Mutations in a minibinder against a PilZ domain-containing protein

The target is a PilZ domain-containing protein from Chromatiaceae.

Target sequence: MIHDDDRRGFMRLSTETTASITHLGNQATVKVKLIDLSAGGCSFYADMPLAAGDKLDFVVHGATESIEPLTKRGHVLRLTDGEEGKLVAFAFDE

Starting binder sequence: NLNFYRRKFREFADELDEIARKYKLSEKARKLIIKAFIFVLQGMDGKGKSEKKLEKLMKKAEKYIDKAIKLLQ

A model of the two together, with the target as the first chain:
Amino acid sequence: MIHDDDRRGFMRLSTETTASITHLGNQATVKVKLIDLSAGGCSFYADMPLAAGDKLDFVVHGATESIEPLTKRGHVLRLTDGEEGKLVAFAFDE
Amino acid sequence: NLNFYRRKFREFADELDEIARKYKLSEKARKLIIKAFIFVLQGMDGKGKSEKKLEKLMKKAEKYIDKAIKLLQ
């Protein structure tokens, strides 16, 4: 699940945020449901097998129409049980 | 001056962290906080960005912070 669809469709198109990860060990890319974002990392649900220490590229699109995507390289800190499966904690390496 | 903008973006990041810690966020407020953080993180990176671009990012971050604050319950 990569986005919240409870919003009015007309306004949602201009404000929708999407995020994805690419696993650097195998180059697999999946969309993720971004739960929070901070200066040092983020958390998300992903339909991909992940383990602590896995290195990923994290990309967020759609913040605004004219701004390029946010791209961060980092690693999985931990996985915990959440409402929608394994909640991934991800730390930015820079 | 890049240091001025980096400090402003740090201030915004601290404010956003406090909001997320202090309040139980609606889904709409949570999404606005995420959008604000995206602009903040892009501004803190700073690399290759003109002062005009950094000011635009700063104004957008402030806009989404203000919108999120209006939704706090």
């Amino acid at each position: 699940m990569i986005h919240d669809d409870d919003r009015r469709g007309f306004m949602r198109l201009s404000t929708e945020t999407t995020a994805s990860i690419t696993h650097l060990g195998n180059q697999a890319t999946v969309k993720v449901k971004l739960i929070d974002l901070s200066a040092g990392g983020c958390s998300f649900y992903a339909d991909m097998p992940l383990a602590a220490g896995d290195k990923l590229d994290f990309v967020v699109h759609g913040a605004t129409e004219s701004i390029e995507p946010l791209t961060k390289r980092g690693h999985v800190l931990r996985l915990t049980d959440g409402e929608e499966g394994k909640l991934v904690a991800f730390a930015f390496d820079e | 001056n890049l240091n001025f903008y980096r400090r402003k973006f740090r201030e915004f990041a601290d404010e956003l962290d406090e909001i997320a810690r202090k309040y139980k966020l609606s889904e709409k407020a949570r999404k606005l906080i995420i959008k604000a953080f995206i602009f903040v993180l892009q501004g803190m990176d700073g690399k290759g960005k003109s002062e005009k671009k950094l000011e635009k990012l700063m104004k957008k971050a402030e806009k989404y912070i203000d919108k999120a604050i209006k939704l706090l319950q």

All structures and binding effects described here are computed predictions, and none comes from an experiment.

The first variant carries Leu41→Met in the binder's second helix, where leucine rests against the target's Leu37, Ala39 and Leu70. The mutation is predicted to leave the binder less able to bind, so the starting design stays. Methionine keeps those partners and reaches target Phe92, but the binder's Gln42 loses contact with target Leu70. A longer, more flexible chain may suit this spot less well than branched leucine.

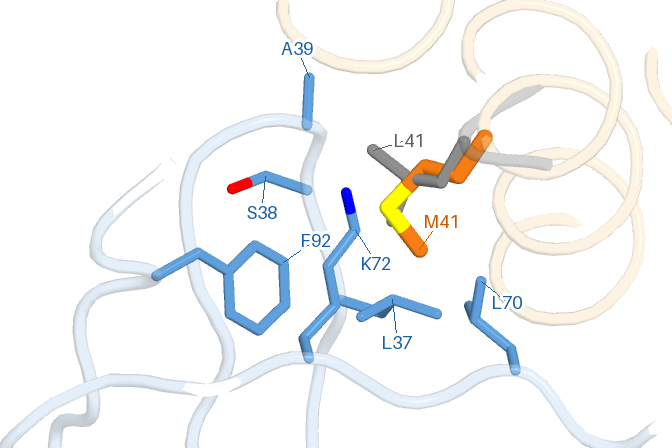
Leu41→Met, with the old side chain in gray, the new in orange, and target residues including Leu37, Leu70 and Phe92 in blue. The close-ups each come from a single predicted structure, whose polar contacts are dashed; some don't hold up in repeat predictions, and the text doesn't count them.

Leu41→Tyr replaces the same leucine with a large aromatic residue. It appears strongly detrimental to predicted binding and is dropped. The binder can no longer be placed reliably on the target, so there are no new contacts to examine. The ring is plausibly too bulky for the space beside target Leu37 and Leu70.

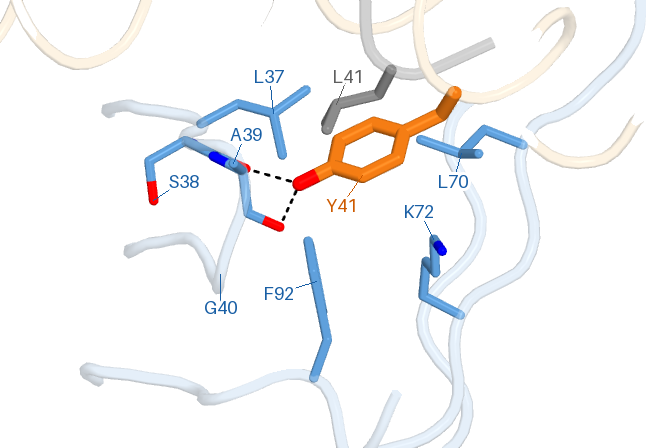
Leu41→Tyr with target Leu37, Ala39, Leu70 and Phe92.

Arg30→Phe and Phe37→Lys come together in the second helix. Arg30 hydrogen-bonds to the backbone of target Ile35, and Phe37 lies against target Leu37 and Ser38. With this pair, predicted binding gets worse, and neither is kept. Phe30 touches Ile35 but cannot supply the hydrogen bond. Lys37 forms a salt bridge with target Asp36, still touches Leu37 and bonds to its backbone. These polar gains may not repay what is lost, though the two effects cannot be separated.

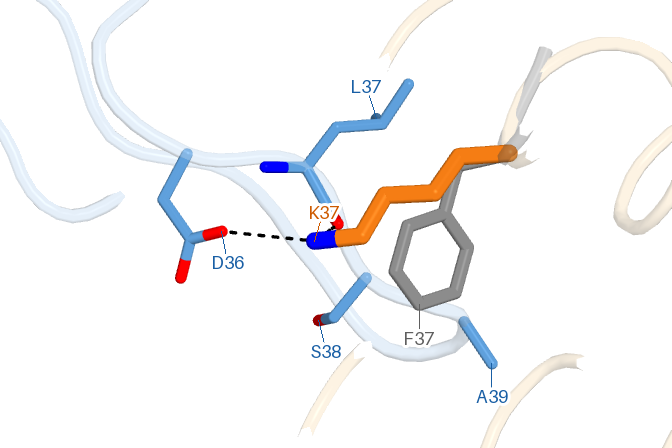
Phe37→Lys with target Asp36, Leu37, Ser38 and Ala39.

Asp17→Asn alters a first-helix residue that grazes target Ser38, while Arg30→Glu replaces the arginine bonded to target Ile35. The expected effect on affinity is strongly detrimental, and the pair is discarded. No dependable complex emerges. Glutamate cannot donate a hydrogen bond as arginine does and might be repelled by target Asp36, but the change at position 17 could also contribute.

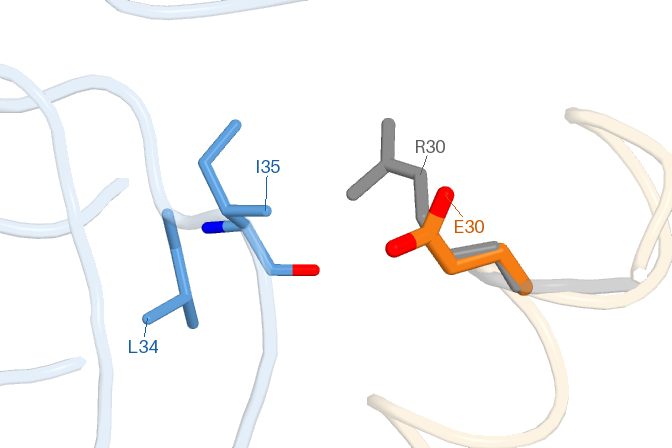
Arg30→Glu, with the variant laid onto the earlier design's pose, beside target Leu34 and Ile35.

Gln42→Leu changes a second-helix residue that hydrogen-bonds to the backbone of target Glu68 and touches target Leu70. This variant is predicted to bind better and becomes the best design so far. Leucine gives up the hydrogen bond and packs against both residues. Elsewhere, binder Arg30 settles against target Ile35, and binder Lys53 gains a salt bridge to Glu68 and a bond to the backbone of target Ser66. Nonpolar packing on this target loop seems worth more than the glutamine's hydrogen bond.

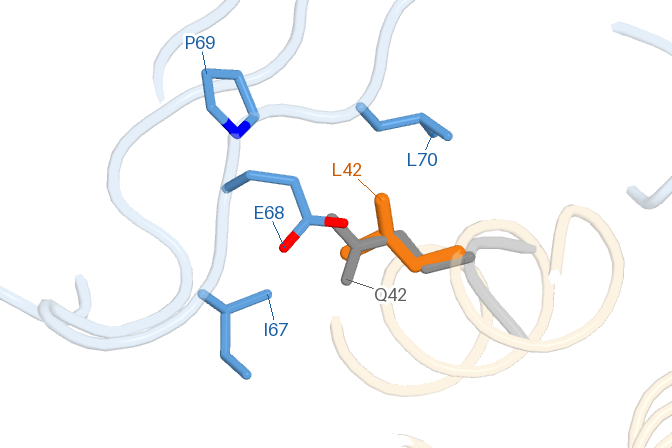
Gln42→Leu with target Ile67, Glu68, Pro69 and Leu70.

On that background, Ala13→Leu is paired with Phe39→Leu. Ala13, in the first helix, has no steady partner, while Phe39, in the second, lies on target Ala63 and Ile67. The pair appears detrimental to modelled binding and is set aside. Leu13 only brushes target Ala39, and Leu39 keeps the ring's partners, but hydrogen bonds disappear from binder Arg30 to target Leu34 and from binder Lys53 and Lys56 to target Ser66. Either mutation may shift how the binder sits.

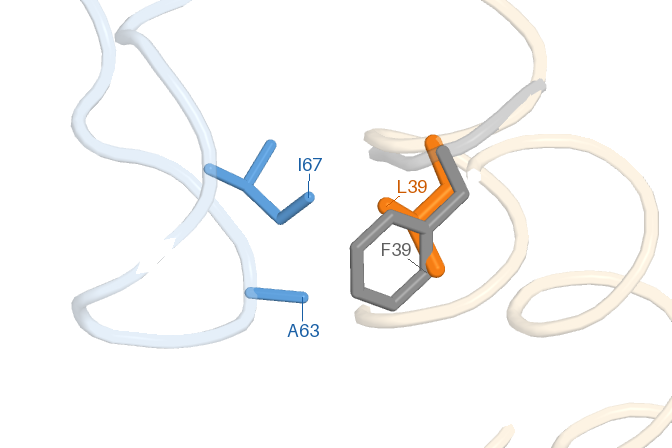
Phe39→Leu, with the old binder laid onto the new pose, beside target Ala63 and Ile67.

Ala13→Glu puts a charge at that same free position, and Leu41→Ala shortens the leucine lying on target Leu37, Ala39 and Leu70. When it comes to this pair, predicted binding gets much worse, and both are dropped. Glu13 reaches Ala39, but Ala41 retains only Leu70. Lost hydrophobic packing is a likely cause, although the new charge may carry its own cost.

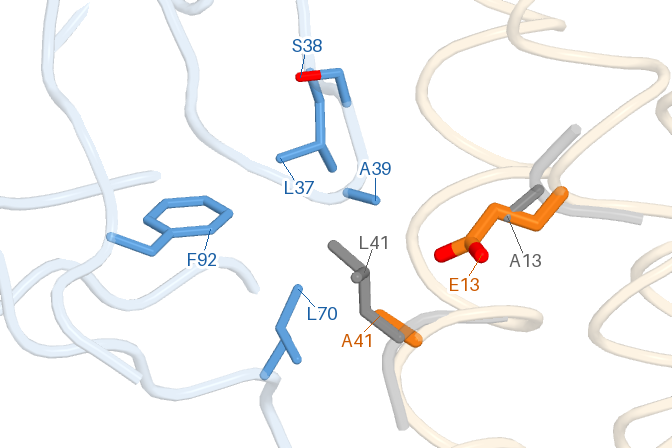
Leu41→Ala and Ala13→Glu with target Leu37, Ala39, Leu70 and Phe92.

Lys53→Arg, in the third helix, replaces the lysine that engages target Glu68 and the Ser66 backbone. Little effect on affinity is expected, and lysine stays. Arginine keeps the backbone bond and trades the salt bridge for contact with target Ile67, an exchange that may roughly balance.

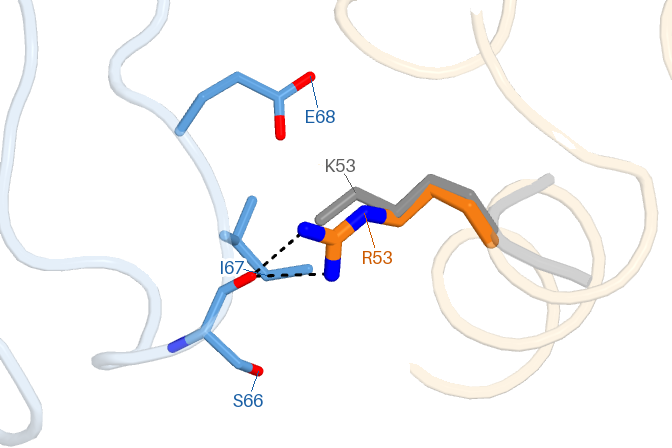
Lys53→Arg with target Ser66, Ile67 and Glu68.

Phe39→Lys and Lys53→Phe replace both the ring on target Ala63 and Ile67 and the lysine bonded to target Ser66 and Glu68. The variant is predicted to leave the binder less able to bind and is not kept. Both new residues touch Ile67, but their other contacts are gone. The loop seems to prefer the earlier arrangement of nonpolar and charged groups, though neither mutation is tested alone.

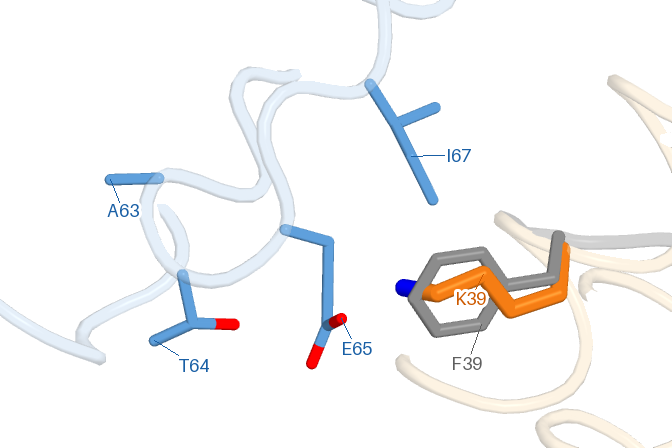
Phe39→Lys with target Ala63, Thr64, Glu65 and Ile67.

Gly46→Ala adds a methyl group in a binder loop, at a position with no steady target contact. It appears inconsequential for predicted binding, and glycine remains. Alanine finds no partner either. Binder Arg30 stops packing against target Ile35 and binder Lys53 loses its bond to target Ser66, which suggests that neither contact contributes much.

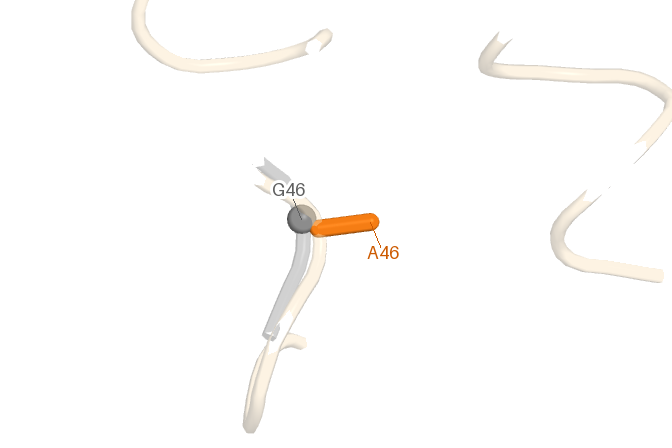
Gly46→Ala, with no target residue close enough to draw.

Leu42→Thr places a smaller, more polar residue where leucine covers target Glu68 and Leu70. Here predicted binding gets much worse, so leucine is retained. Threonine only skims those residues and target Ile67, and a new contact between binder Ile38 and target Thr17 does not compensate. Together with the glutamine comparison, this suggests that position 42 needs both reach and a nonpolar tip.

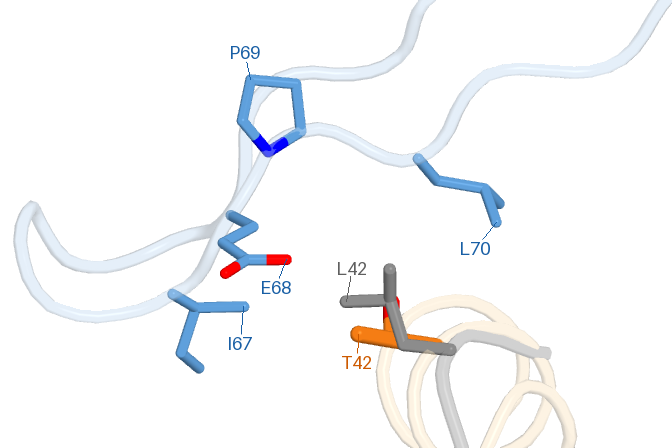
Leu42→Thr with target Ile67, Glu68, Pro69 and Leu70.

Asn3→Pro and Lys52→Ala fall in the first and third helices, and neither original residue steadily touches the target. No real effect on affinity is expected, and the pair is not carried forward. The new residues also stay out of the interface. Proline is probably tolerated because it lies near the start of its helix, where it disturbs little backbone hydrogen bonding.

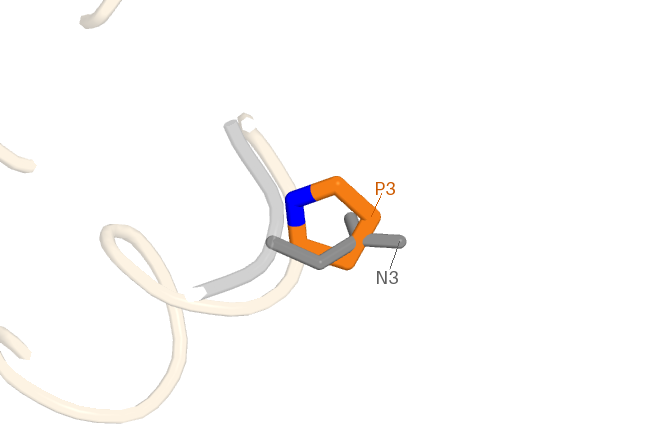
Asn3→Pro, with no target residue near enough to show.

Ala13→Tyr enlarges the unengaged alanine, while Lys56→Leu replaces a third-helix lysine that bonds to target Ser66 and touches target Ile67. The variant is predicted to be far less able to bind and is discarded. Leu56 keeps only Ile67. Tyr13 presses on target Ser38 and Ala39, while binder Ile34 loses target Asp36 and Leu37, and binder Arg30 comes near the like charge of target Lys33. The ring may lever the second helix out of place, although the lost lysine could matter too.

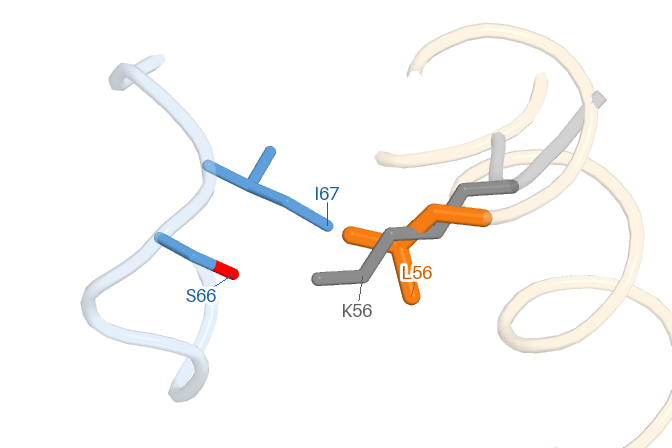
Lys56→Leu with target Ser66 and Ile67.

Phe39→Arg and Leu41→Tyr change the ring on target Ala63 and Ile67 and the leucine on target Leu37, Ala39 and Leu70. The combination appears strongly detrimental to computed binding and is dropped. No reliable binding geometry is found. Tyrosine at 41 has that effect by itself in the starting design, so little can be learned about the arginine.

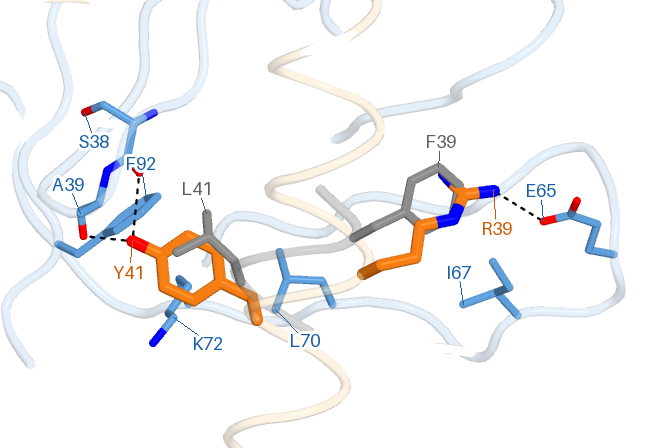
Leu41→Tyr and Phe39→Arg with target Ala39, Glu65, Ile67, Leu70 and Phe92.

Arg6→Met removes a first-helix charge that has no steady partner on the target. Predicted binding stays about where it was, and arginine is kept. Methionine likewise makes no lasting contact. The bond from binder Lys53 to target Ser66 again disappears without evident cost.

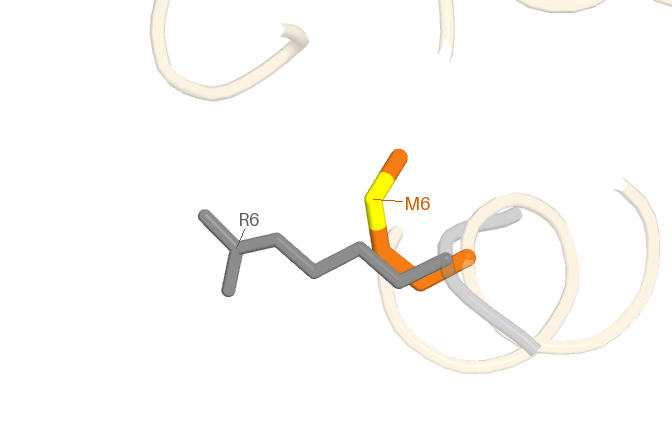
Arg6→Met, with no target residue within drawing range.

Ala13→Trp and Leu41→Phe put aromatic rings in place of the free alanine and the leucine on target Leu37, Ala39 and Leu70. The expected effect on affinity is strongly detrimental, and neither is kept. The binder's placement becomes too uncertain to assign contacts. Crowding at either site is plausible, in keeping with the variants that carry tyrosine there.

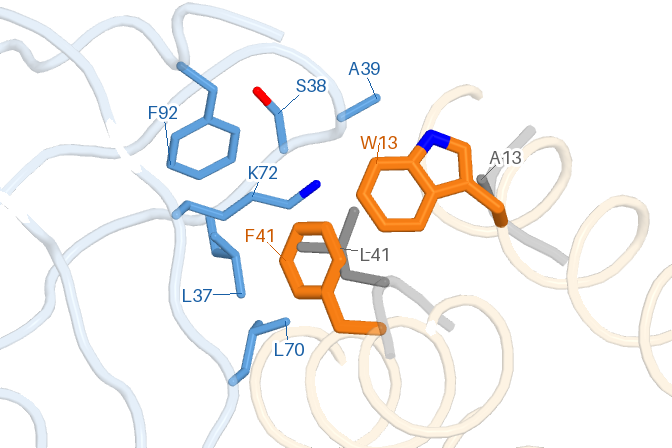
Leu41→Phe and Ala13→Trp with target Leu37, Ser38, Ala39, Leu70 and Phe92.

Phe37→Met replaces the ring lying on target Leu37 and Ser38, and Met58→Leu changes a third-helix residue with no steady target contact. The variant is predicted to bind better and becomes the best design so far, with both mutations joining Leu42. Met37 keeps the ring's partners and adds target Ala39. Binder Asp17 now rests on Ser38 and hydrogen-bonds to the Ala39 backbone, perhaps because the slimmer methionine lets it approach. Leu58 stays off the target but could help the binder's own packing, so the credit belongs to the pair.

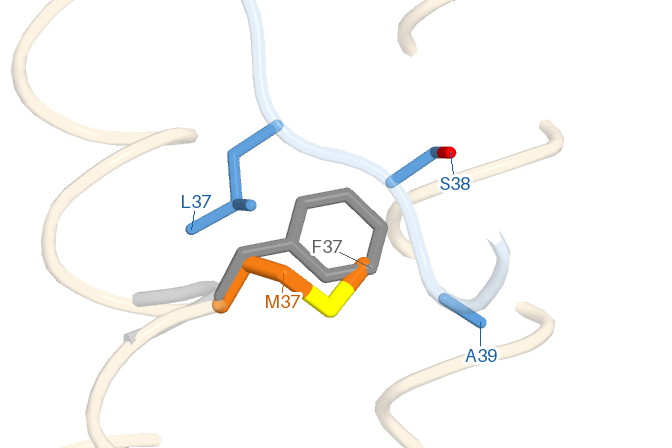
Phe37→Met with target Leu37, Ser38 and Ala39.

Leu2→Tyr, at a first-helix position without target contact, accompanies Ile38→Thr, at a second-helix position touching target Val60. The pair appears inconsequential for predicted binding and is not adopted. Tyr2 finds no partner, while Thr38 keeps Val60 and adds target Leu70. Threonine branches as isoleucine does, which may preserve enough of the fit.

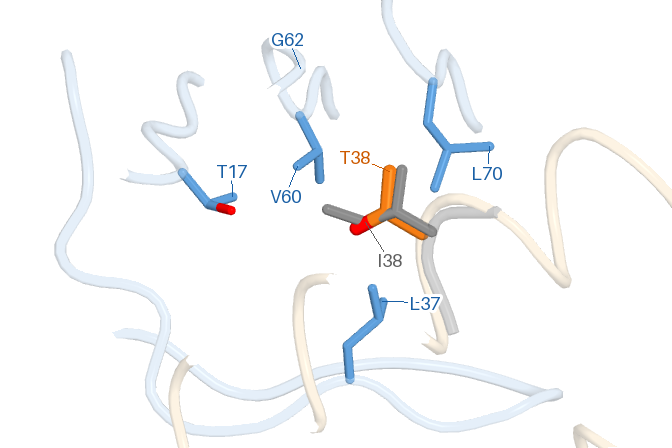
Ile38→Thr with target Thr17, Leu37, Val60 and Leu70.

Lys56→Arg changes a residue that, in this design, only grazes target Ser66. Predicted binding stays much as it was, and lysine remains. Arginine brushes target Ile67 instead, apparently exchanging one marginal contact for another while keeping the charge.

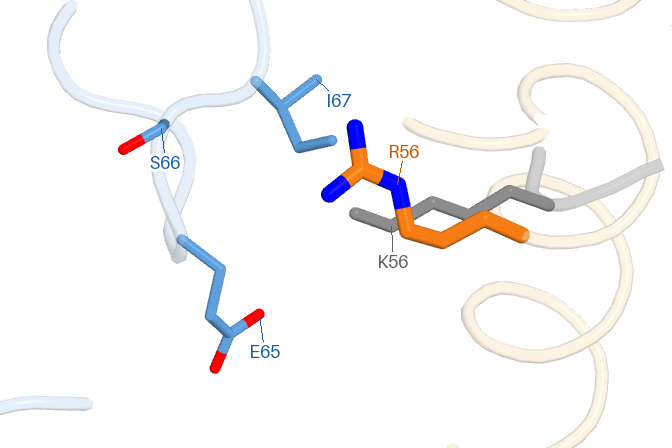
Lys56→Arg with target Glu65, Ser66 and Ile67.

The best design overall carries Phe37→Met, Gln42→Leu and Met58→Leu. It is predicted to bind far better than the starting design, and its interface is modelled with confidence.

Final binder sequence: NLNFYRRKFREFADELDEIARKYKLSEKARKLIIKAMIFVLLGMDGKGKSEKKLEKLLKKAEKYIDKAIKLLQ

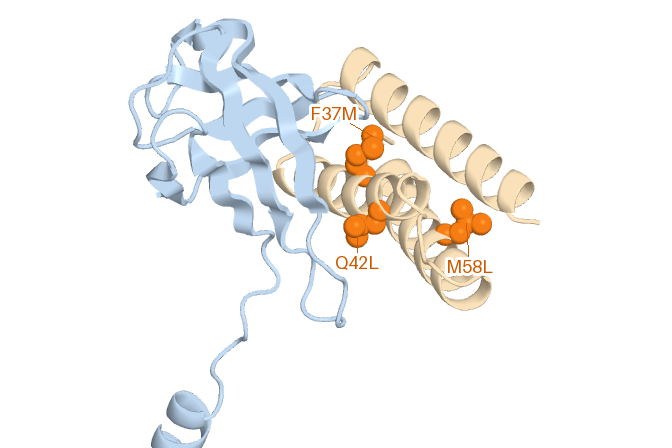
The whole final complex, with the target in pale blue, the binder in pale orange and side chains that differ from the start as orange spheres.

The predictions favor a binder whose second helix lays medium-sized nonpolar side chains on the target surface around Leu37 and Leu70. Binder positions 41 and 42 give the clearest evidence: leucine outperforms methionine and tyrosine at 41, and glutamine and threonine at 42. Methionine is favored at 37, at least alongside Leu58. Binder Ile34 extends the packing over target Leu34, Asp36 and Leu37, binder Phe39 covers target Ile67, and position 38 accepts isoleucine or threonine against target Val60.

Polar contacts surround this core in the final model. The binder's Asp17 bonds to the target backbone at Ala39, its Arg30 at Leu34 and Ile35, and its Lys35 at Thr15. Binder Lys31 pairs with target Glu16, and binder Lys49 and Lys53 with target Glu68, though arginine serves about as well at 53.

The predictions argue against aromatic rings at binder position 41 and a short polar residue at 42. On the weaker evidence of paired mutations, they also disfavor shrinking Leu41 to alanine, enlarging Ala13, and replacing Arg30 or Phe39. The mutations tried at binder positions 2, 3, 6, 46 and 52, which lack steady target contacts, make little predicted difference.